# Designing a nanobody against a Crp/Fnr family regulator

A glutamate sits on a strand between isoleucines, a charged side chain with greasy neighbours. It marks the site where a nanobody meets our target, a Crp/Fnr family transcriptional regulator from Chitinophagaceae. Every structure and binding outcome here is a computed prediction, and none is measured.

Target sequence: MNNDKDYIKTLLSEHFPFFDNTVKDFICEHGIAEEIKAGTLILRSGKHLKYITLVADGEMKVYREGEDEGEIFLYYLEPGNACAFSLVCASKREISKVMIKAQKDSTIILVPVQAMETLMRSNKSWYRFVVETYRYRFDDLLSAFDSVVFKKLDERLEEYLQTQWQKNDGRPLELTHQQIADDLHSTREVISRLLKKMEQKGMLTIQRNAITMH

Starting nanobody: AVQLQASGGGFVQPGGSLRLSCAASGFTFSLRVMGWFRQAPGKEREFVSAIESDGDTTYYADSVKGRFTISRDNSKNTVYLQMNSLRAEDTATYYCARIHPTLVDLLDSLGVVSVWGQGTQVTVSS

Predicted starting complex, target first:
Amino acid sequence: MNNDKDYIKTLLSEHFPFFDNTVKDFICEHGIAEEIKAGTLILRSGKHLKYITLVADGEMKVYREGEDEGEIFLYYLEPGNACAFSLVCASKREISKVMIKAQKDSTIILVPVQAMETLMRSNKSWYRFVVETYRYRFDDLLSAFDSVVFKKLDERLEEYLQTQWQKNDGRPLELTHQQIADDLHSTREVISRLLKKMEQKGMLTIQRNAITMH
Amino acid sequence: AVQLQASGGGFVQPGGSLRLSCAASGFTFSLRVMGWFRQAPGKEREFVSAIESDGDTTYYADSVKGRFTISRDNSKNTVYLQMNSLRAEDTATYYCARIHPTLVDLLDSLGVVSVWGQGTQVTVSS
């Protein structure tokens, strides 16, 4: 008995309900499911993309590699999403321009890039998914552009912490000042100063190894 | 159930050859990266070789390059390791493994393995 196909069908039905049965069956036949532990790097920039990556569970962080501090955050991938770069590169055999790391223990479905042409030609629910994926990523890029051009670091820090707070279900954030600085392309010293100012205004509480938003 | 059944181990003299086989079931073999790892007594398990689903893209540990050849037959759901010019230091339990296809850049890490097979013993001794 081939557990891959049954497992993939279950994942697709639960997390990609907008795919019709033809797409689900195709992915079950040609795809593979992988369990990825938190912290695992699953895509490095500069490597050829061989798979379209669908996130069925967990969370992936998509970022670009910087030279000194390392990471330029772009967006998260949630269940029901695909990596937009894998969708583009699949049609042209391009190398990756981004890094992807599992933020949580995650389940992904890998579909060979060679399948893209067949899926796009044959199936309305797939091509709608592709178009919608690009639309959301374009909106994410516009927001990131706005942040770089128009928002001050203090605004970016506040938005960052609120996003993390919501994703953590309102629990204290176990983030170091250095981790926050890396994510916002600043220094630990600047971030510490800004956090102190926010605490003095009553916007958050800084605790040992934790930040609680108010 | 996912199973990886390794066979073909045994005793051989230095300079000799052995061929290991690993029969796979319970998953879509033709879409997966497969490989071999080994563990000598008292040592940590280490990477030996891997082969991508295409059957042409292969990887080898430096210690076995030129002596070992990995291959696969997707019609039989089987991966092979041809071991030539065997040395005493090749003595180990050899494990067939299924490898996360996105992690082939990290083969020095055991974390790249999604499924381990049971081992087969290879002993190289005069």

Residues are numbered sequentially along each chain, not by an antibody scheme. The glutamate is target Glu34, which at the start touches binder Arg32 in CDR1 and His100 and Pro101 in CDR3. All edits are to the binder, and each mutant is built from and compared with the parent, the best design so far.

Mutant 1. Q: What is the predicted binding consequence of Leu31Ile in CDR1? A: Decline. Leu31 lies against target His30, Gly31 and Ile32, whereas the mutant cannot be placed with confidence. Isoleucine is just as greasy but branches nearer the backbone, so shape probably matters here.

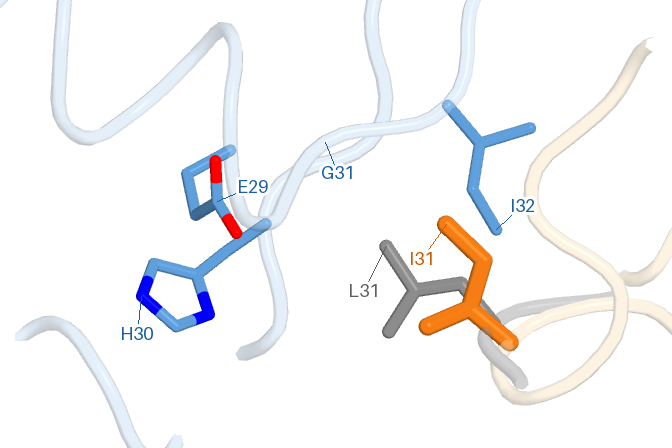
Leu31Ile, with the old side chain gray, the new one orange, and target Glu29, His30, Gly31 and Ile32 blue. Throughout, dashed lines are the polar contacts of just the one model drawn; some don't hold up in repeat predictions, and the text doesn't count them.

Mutant 2. Q: Is the target predicted to be bound less tightly after Gly26Gln in CDR1 and Asp105Tyr in CDR3? A: Yes, less tightly. Gly26 shares a backbone hydrogen bond with target Asn3, and Asp105 forms a salt bridge with target Lys47. The mutant has no reliable pose. Losing either glycine's flexibility or aspartate's charge could be responsible.

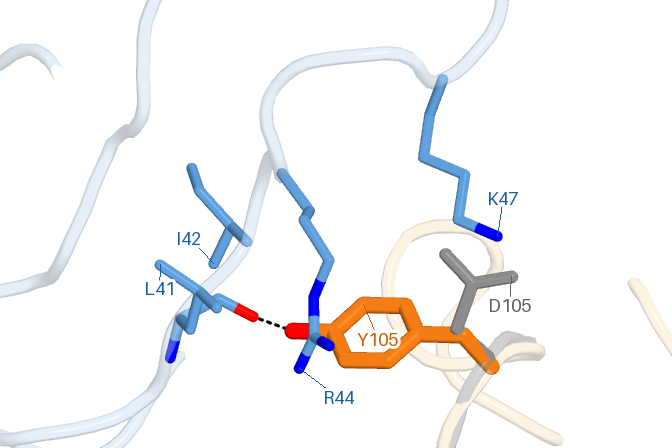
Asp105Tyr with target Leu41, Ile42, Arg44 and Lys47.

Mutant 3. Q: Does pairing Gly26His with Arg32Tyr in CDR1 do anything to predicted binding? A: Yes, it weakens it. Arg32 forms salt bridges with target Asp4 and Glu34, rests on Ile32 and hydrogen-bonds to the Ala33 backbone. Tyrosine cannot supply that charge, and the pose becomes uncertain, though the glycine edit may share the blame.

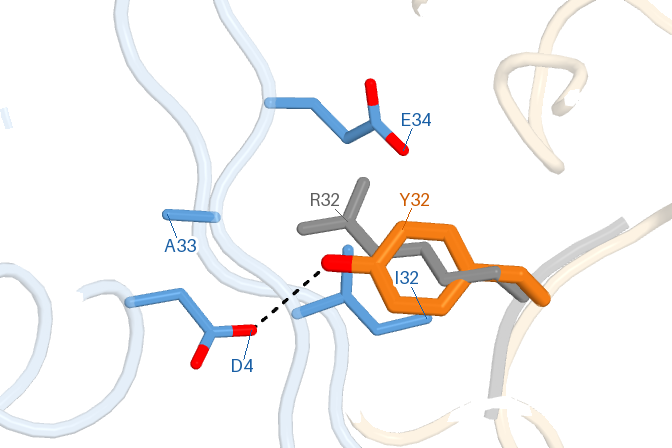
Arg32Tyr with target Asp4, Ile32, Ala33 and Glu34.

Mutant 4. Q: Which word describes the modelled effect of Leu106Asp, in CDR3, on binding? A: Improvement. Leucine only grazes target Leu41 and Arg44, while aspartate forms a salt bridge with Arg44, apparently putting an idle position to work. Binder Thr28 also gains a hydrogen bond from its backbone to target Asn2. This mutant becomes the parent.

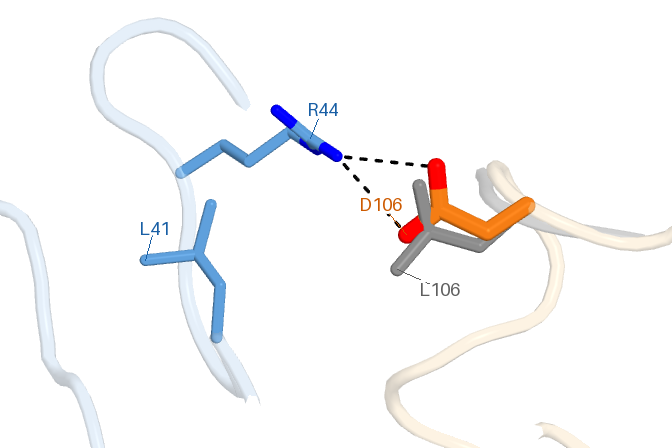
Leu106Asp with target Leu41 and Arg44.

Mutant 5. Q: Should we expect a looser hold on the target after Thr28His in CDR1? A: Yes, a looser one. Thr28 hydrogen-bonds to target Asn2 and Asp4. Histidine keeps the backbone bond to Asp4 and leans on that residue, but loses Asn2. A small hydroxyl side chain seems to suit the asparagine better than a ring does.

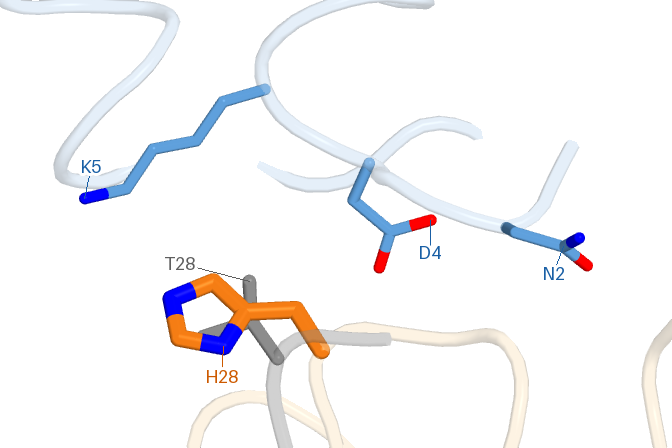
Thr28His with target Asn2, Asp4 and Lys5.

Mutant 6. Q: Does Phe27Arg in CDR1 affect computed binding at all? A: Yes, it weakens it greatly. Phe27 hardly reaches target Asn2 and Asp4, yet no dependable pose emerges after the edit. The contacts do not explain this. The ring may support the loop from within.

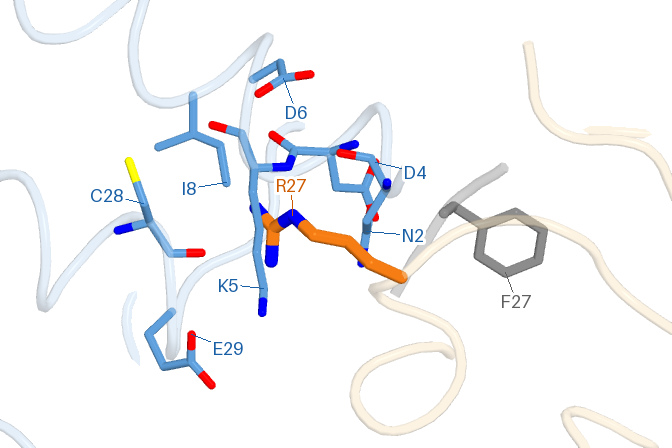
Phe27Arg laid onto the parent's pose, near target Asn2, Asp4 and Lys5.

Mutant 7. Q: What does Arg32Met in CDR1 mean for predicted binding? A: Decline, and a large one. Methionine is long enough to cover target Ile32 but has no charge to offer Asp4 and Glu34, and the binder's placement turns doubtful. With the edit isolated, we can infer that arginine's polar network matters.

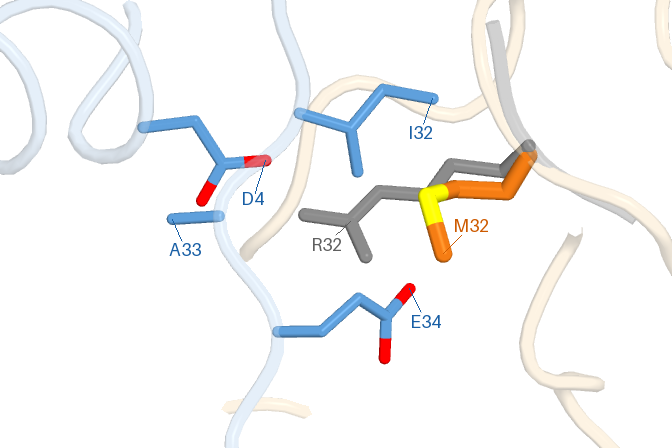
Arg32Met with target Asp4, Ile32, Ala33 and Glu34.

Mutant 8. Q: Is modelled binding less tight after Pro101Val in CDR3? A: No, it is far tighter. Like proline, valine sits against target Ile32 and Tyr51, but it trades packing on Glu34 for a hydrogen bond from its own backbone. Proline has no backbone NH to donate, so freeing that group plausibly explains the gain. Binder Thr28 loses its backbone bond to target Asn2. This is the new parent.

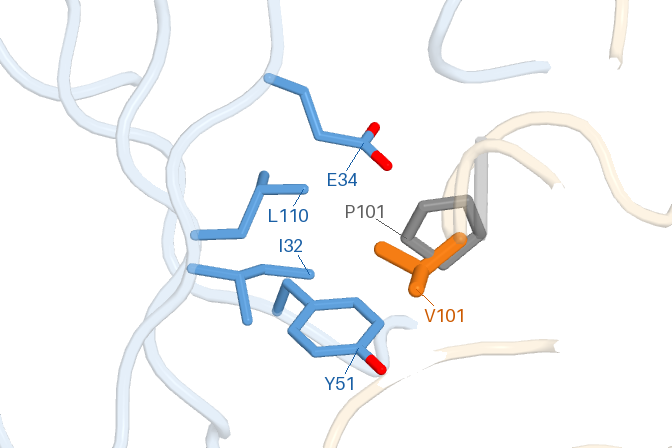
Pro101Val with target Ile32, Glu34, Tyr51 and Leu110.

Mutant 9. Q: Does Leu31Thr in CDR1 make any difference to predicted binding? A: Yes, it weakens it. Leucine spans target His30 and Ile32, while the shorter threonine reaches only Ile32. Both threonine and isoleucine branch close to the backbone, which suggests that leucine's more distant branch fits better.

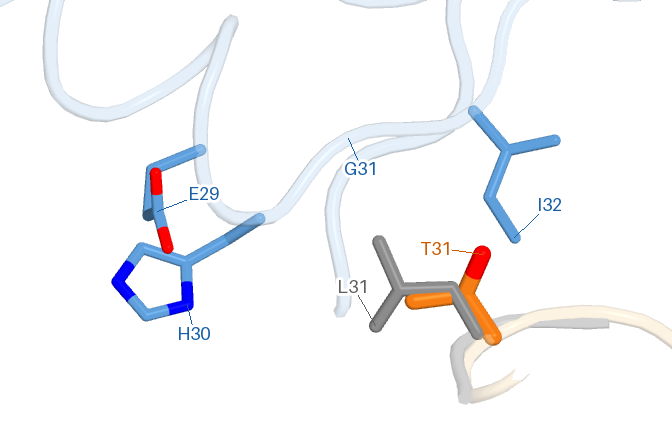
Leu31Thr with target Glu29, His30, Gly31 and Ile32.

Mutant 10. Q: What verdict sums up computed binding after Val101Ile in CDR3? A: Decline. Isoleucine keeps valine's contacts and adds target Leu110. Elsewhere, binder Thr28 gains a hydrogen bond to target Asp4, and binder Asp105 loses its salt bridge with Lys47. The extra bulk may nudge the loop, but the contacts give no clear cause.

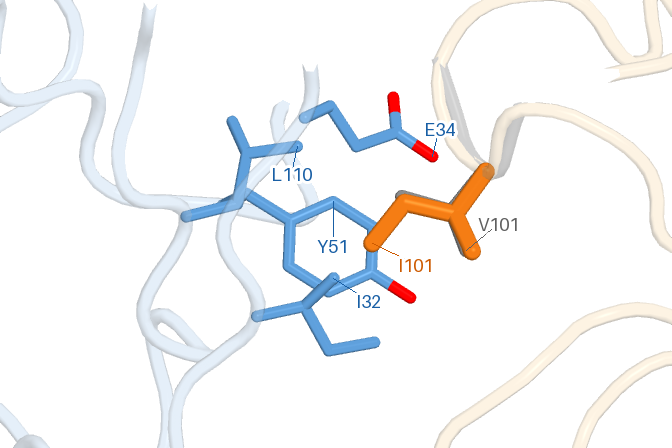
Val101Ile with target Ile32, Glu34, Tyr51 and Leu110.

Mutant 11. Q: Is the target expected to be held less tightly after His100Tyr in CDR3? A: No, about equally tightly. Histidine hydrogen-bonds to target Glu34. Tyrosine gives up that bond, lies along Glu34 and Ile36, and bonds to the Glu35 backbone, while binder Thr102 picks up a bond to Glu34. The exchanges seem to cancel, and the parent keeps His100.

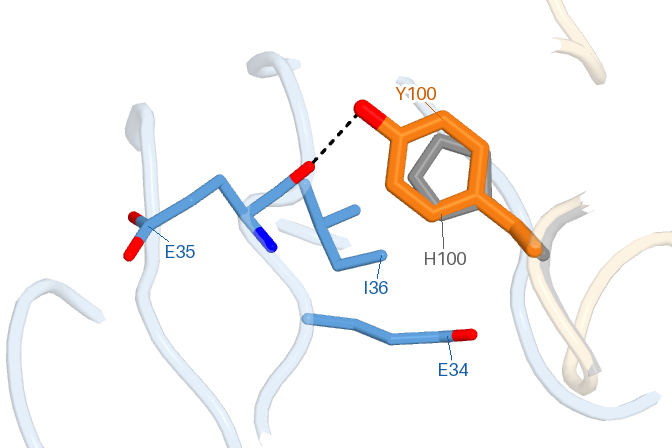
His100Tyr with target Glu34, Glu35 and Ile36.

Mutant 12. Q: Do Gly26Asp in CDR1 and Val101Ile in CDR3 together alter predicted binding? A: Yes, they weaken it sharply. Gly26 now only brushes target Met1 and Asn2, and aspartate finds no lasting partner. Ile101 again reaches target Leu110, and binder Leu103 gains Ile42. However, CDR1 loses Thr28's backbone bond to target Asp4, Leu31's contact with His30 and Arg32's bond to Ala33. Val101Ile alone costs less, so Gly26Asp probably adds harm by unsettling CDR1.

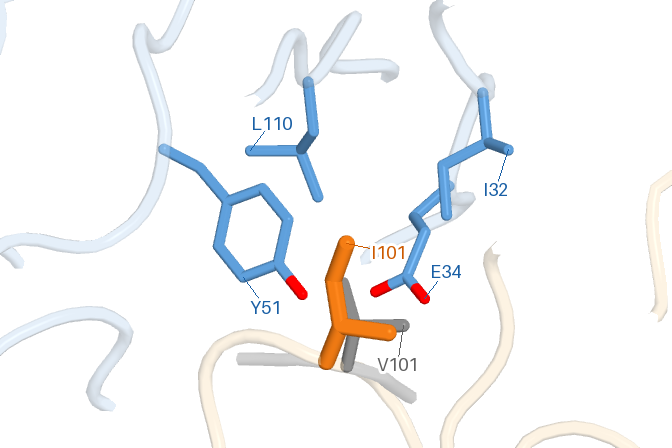
Val101Ile with target Ile32, Glu34, Tyr51 and Leu110.

Mutant 13. Q: What is the modelled binding consequence of Arg32Val in CDR1 with Thr102Trp in CDR3? A: Decline, a steep one. No trustworthy pose remains. Valine cannot make arginine's salt bridges, and tryptophan may crowd target Ile42 and Leu110, where Thr102 nestles. Replacing Arg32 is costly by itself, so tryptophan's share is unknown.

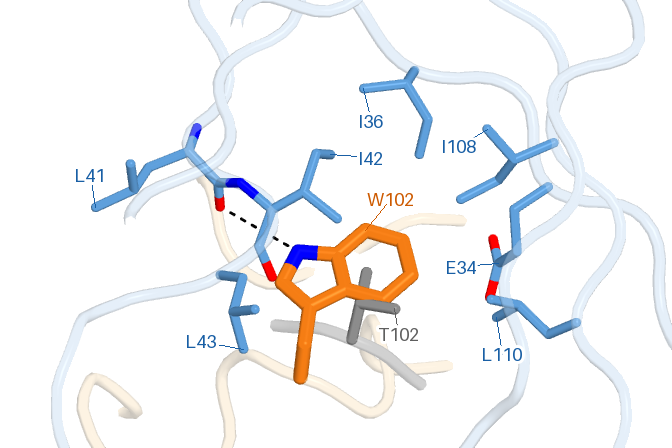
Thr102Trp with target Ile36, Ile42, Ile108 and Leu110.

Mutant 14. Q: Is predicted binding less tight after Phe27Pro in CDR1 and Glu52Tyr in CDR2? A: Yes, much less. Tyrosine removes the charge that pairs Glu52 with target Lys50, proline replaces a ring that scarcely meets the target, and the complex is no longer confidently modelled. This fits a structural role for Phe27, but the edits cannot be separated.

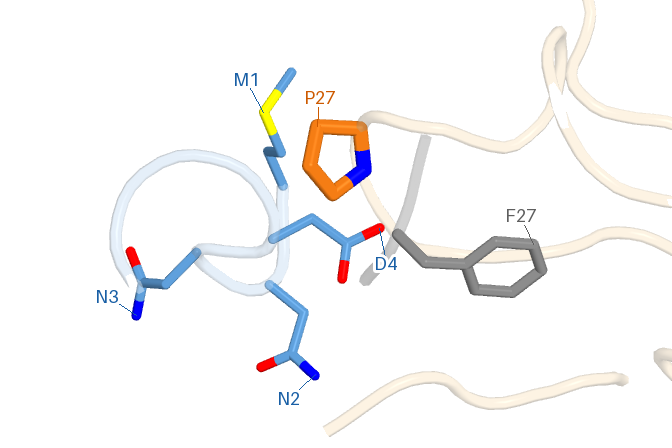
Phe27Pro laid onto the parent's pose, near target Met1, Asn2, Asn3 and Asp4.

Mutant 15. Q: Do His100Asn and Thr102Ala in CDR3 do anything to computed binding? A: Yes, they strengthen it. Asparagine keeps histidine's contacts with target Glu34 and adds a hydrogen bond to the Glu35 backbone. Alanine retains target Ile42 but leaves Leu110, while binder Val101 settles against Leu110 and Glu34. Binder Asp105 loses its salt bridge with Lys47. Smaller side chains may let the loop seat more closely, though neither edit can be credited alone. Both are kept.

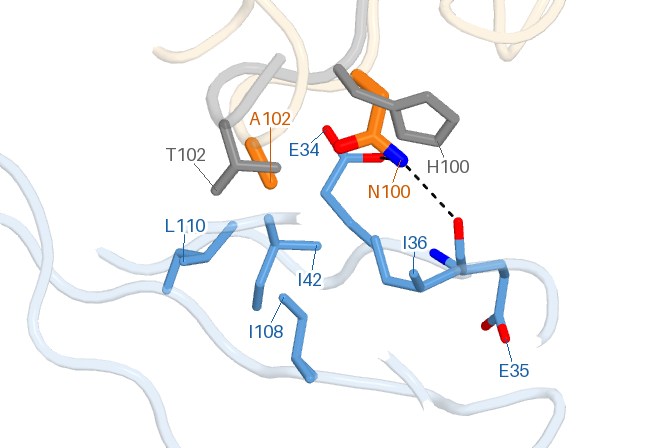
His100Asn and Thr102Ala with target Glu34, Glu35, Ile42 and Leu110.

Mutant 15 is the best design overall. It carries His100Asn, Pro101Val, Thr102Ala and Leu106Asp, has a confidently modelled interface, and is predicted to bind far better than the start.

Final nanobody: AVQLQASGGGFVQPGGSLRLSCAASGFTFSLRVMGWFRQAPGKEREFVSAIESDGDTTYYADSVKGRFTISRDNSKNTVYLQMNSLRAEDTATYYCARINVALVDDLDSLGVVSVWGQGTQVTVSS

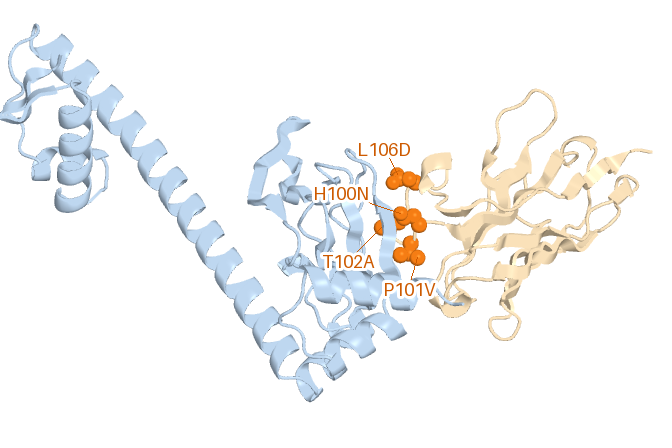
The final complex, with the target pale blue, the binder pale orange and the side chains that differ from the start as orange spheres.

The predictions favor a binder that surrounds target Glu34 with partners: arginine's charge at 32, a hydrogen-bonding side chain at 100 and a free backbone NH at 101, where valine suits the hydrophobic patch of target Ile32, Tyr51 and Leu110. They also favor Asn100 and Ala102 as a compact pair, an acid at 106 facing target Arg44, leucine at 31 and threonine at 28. Binder Glu52 and Asp105 remain beside target lysines, though neither is tested alone. The changes to avoid, by these predictions, are removing Arg32's charge, replacing Phe27, branching near the backbone at 31, using proline or the bulkier isoleucine at 101 and, less certainly, adding a side chain to Gly26.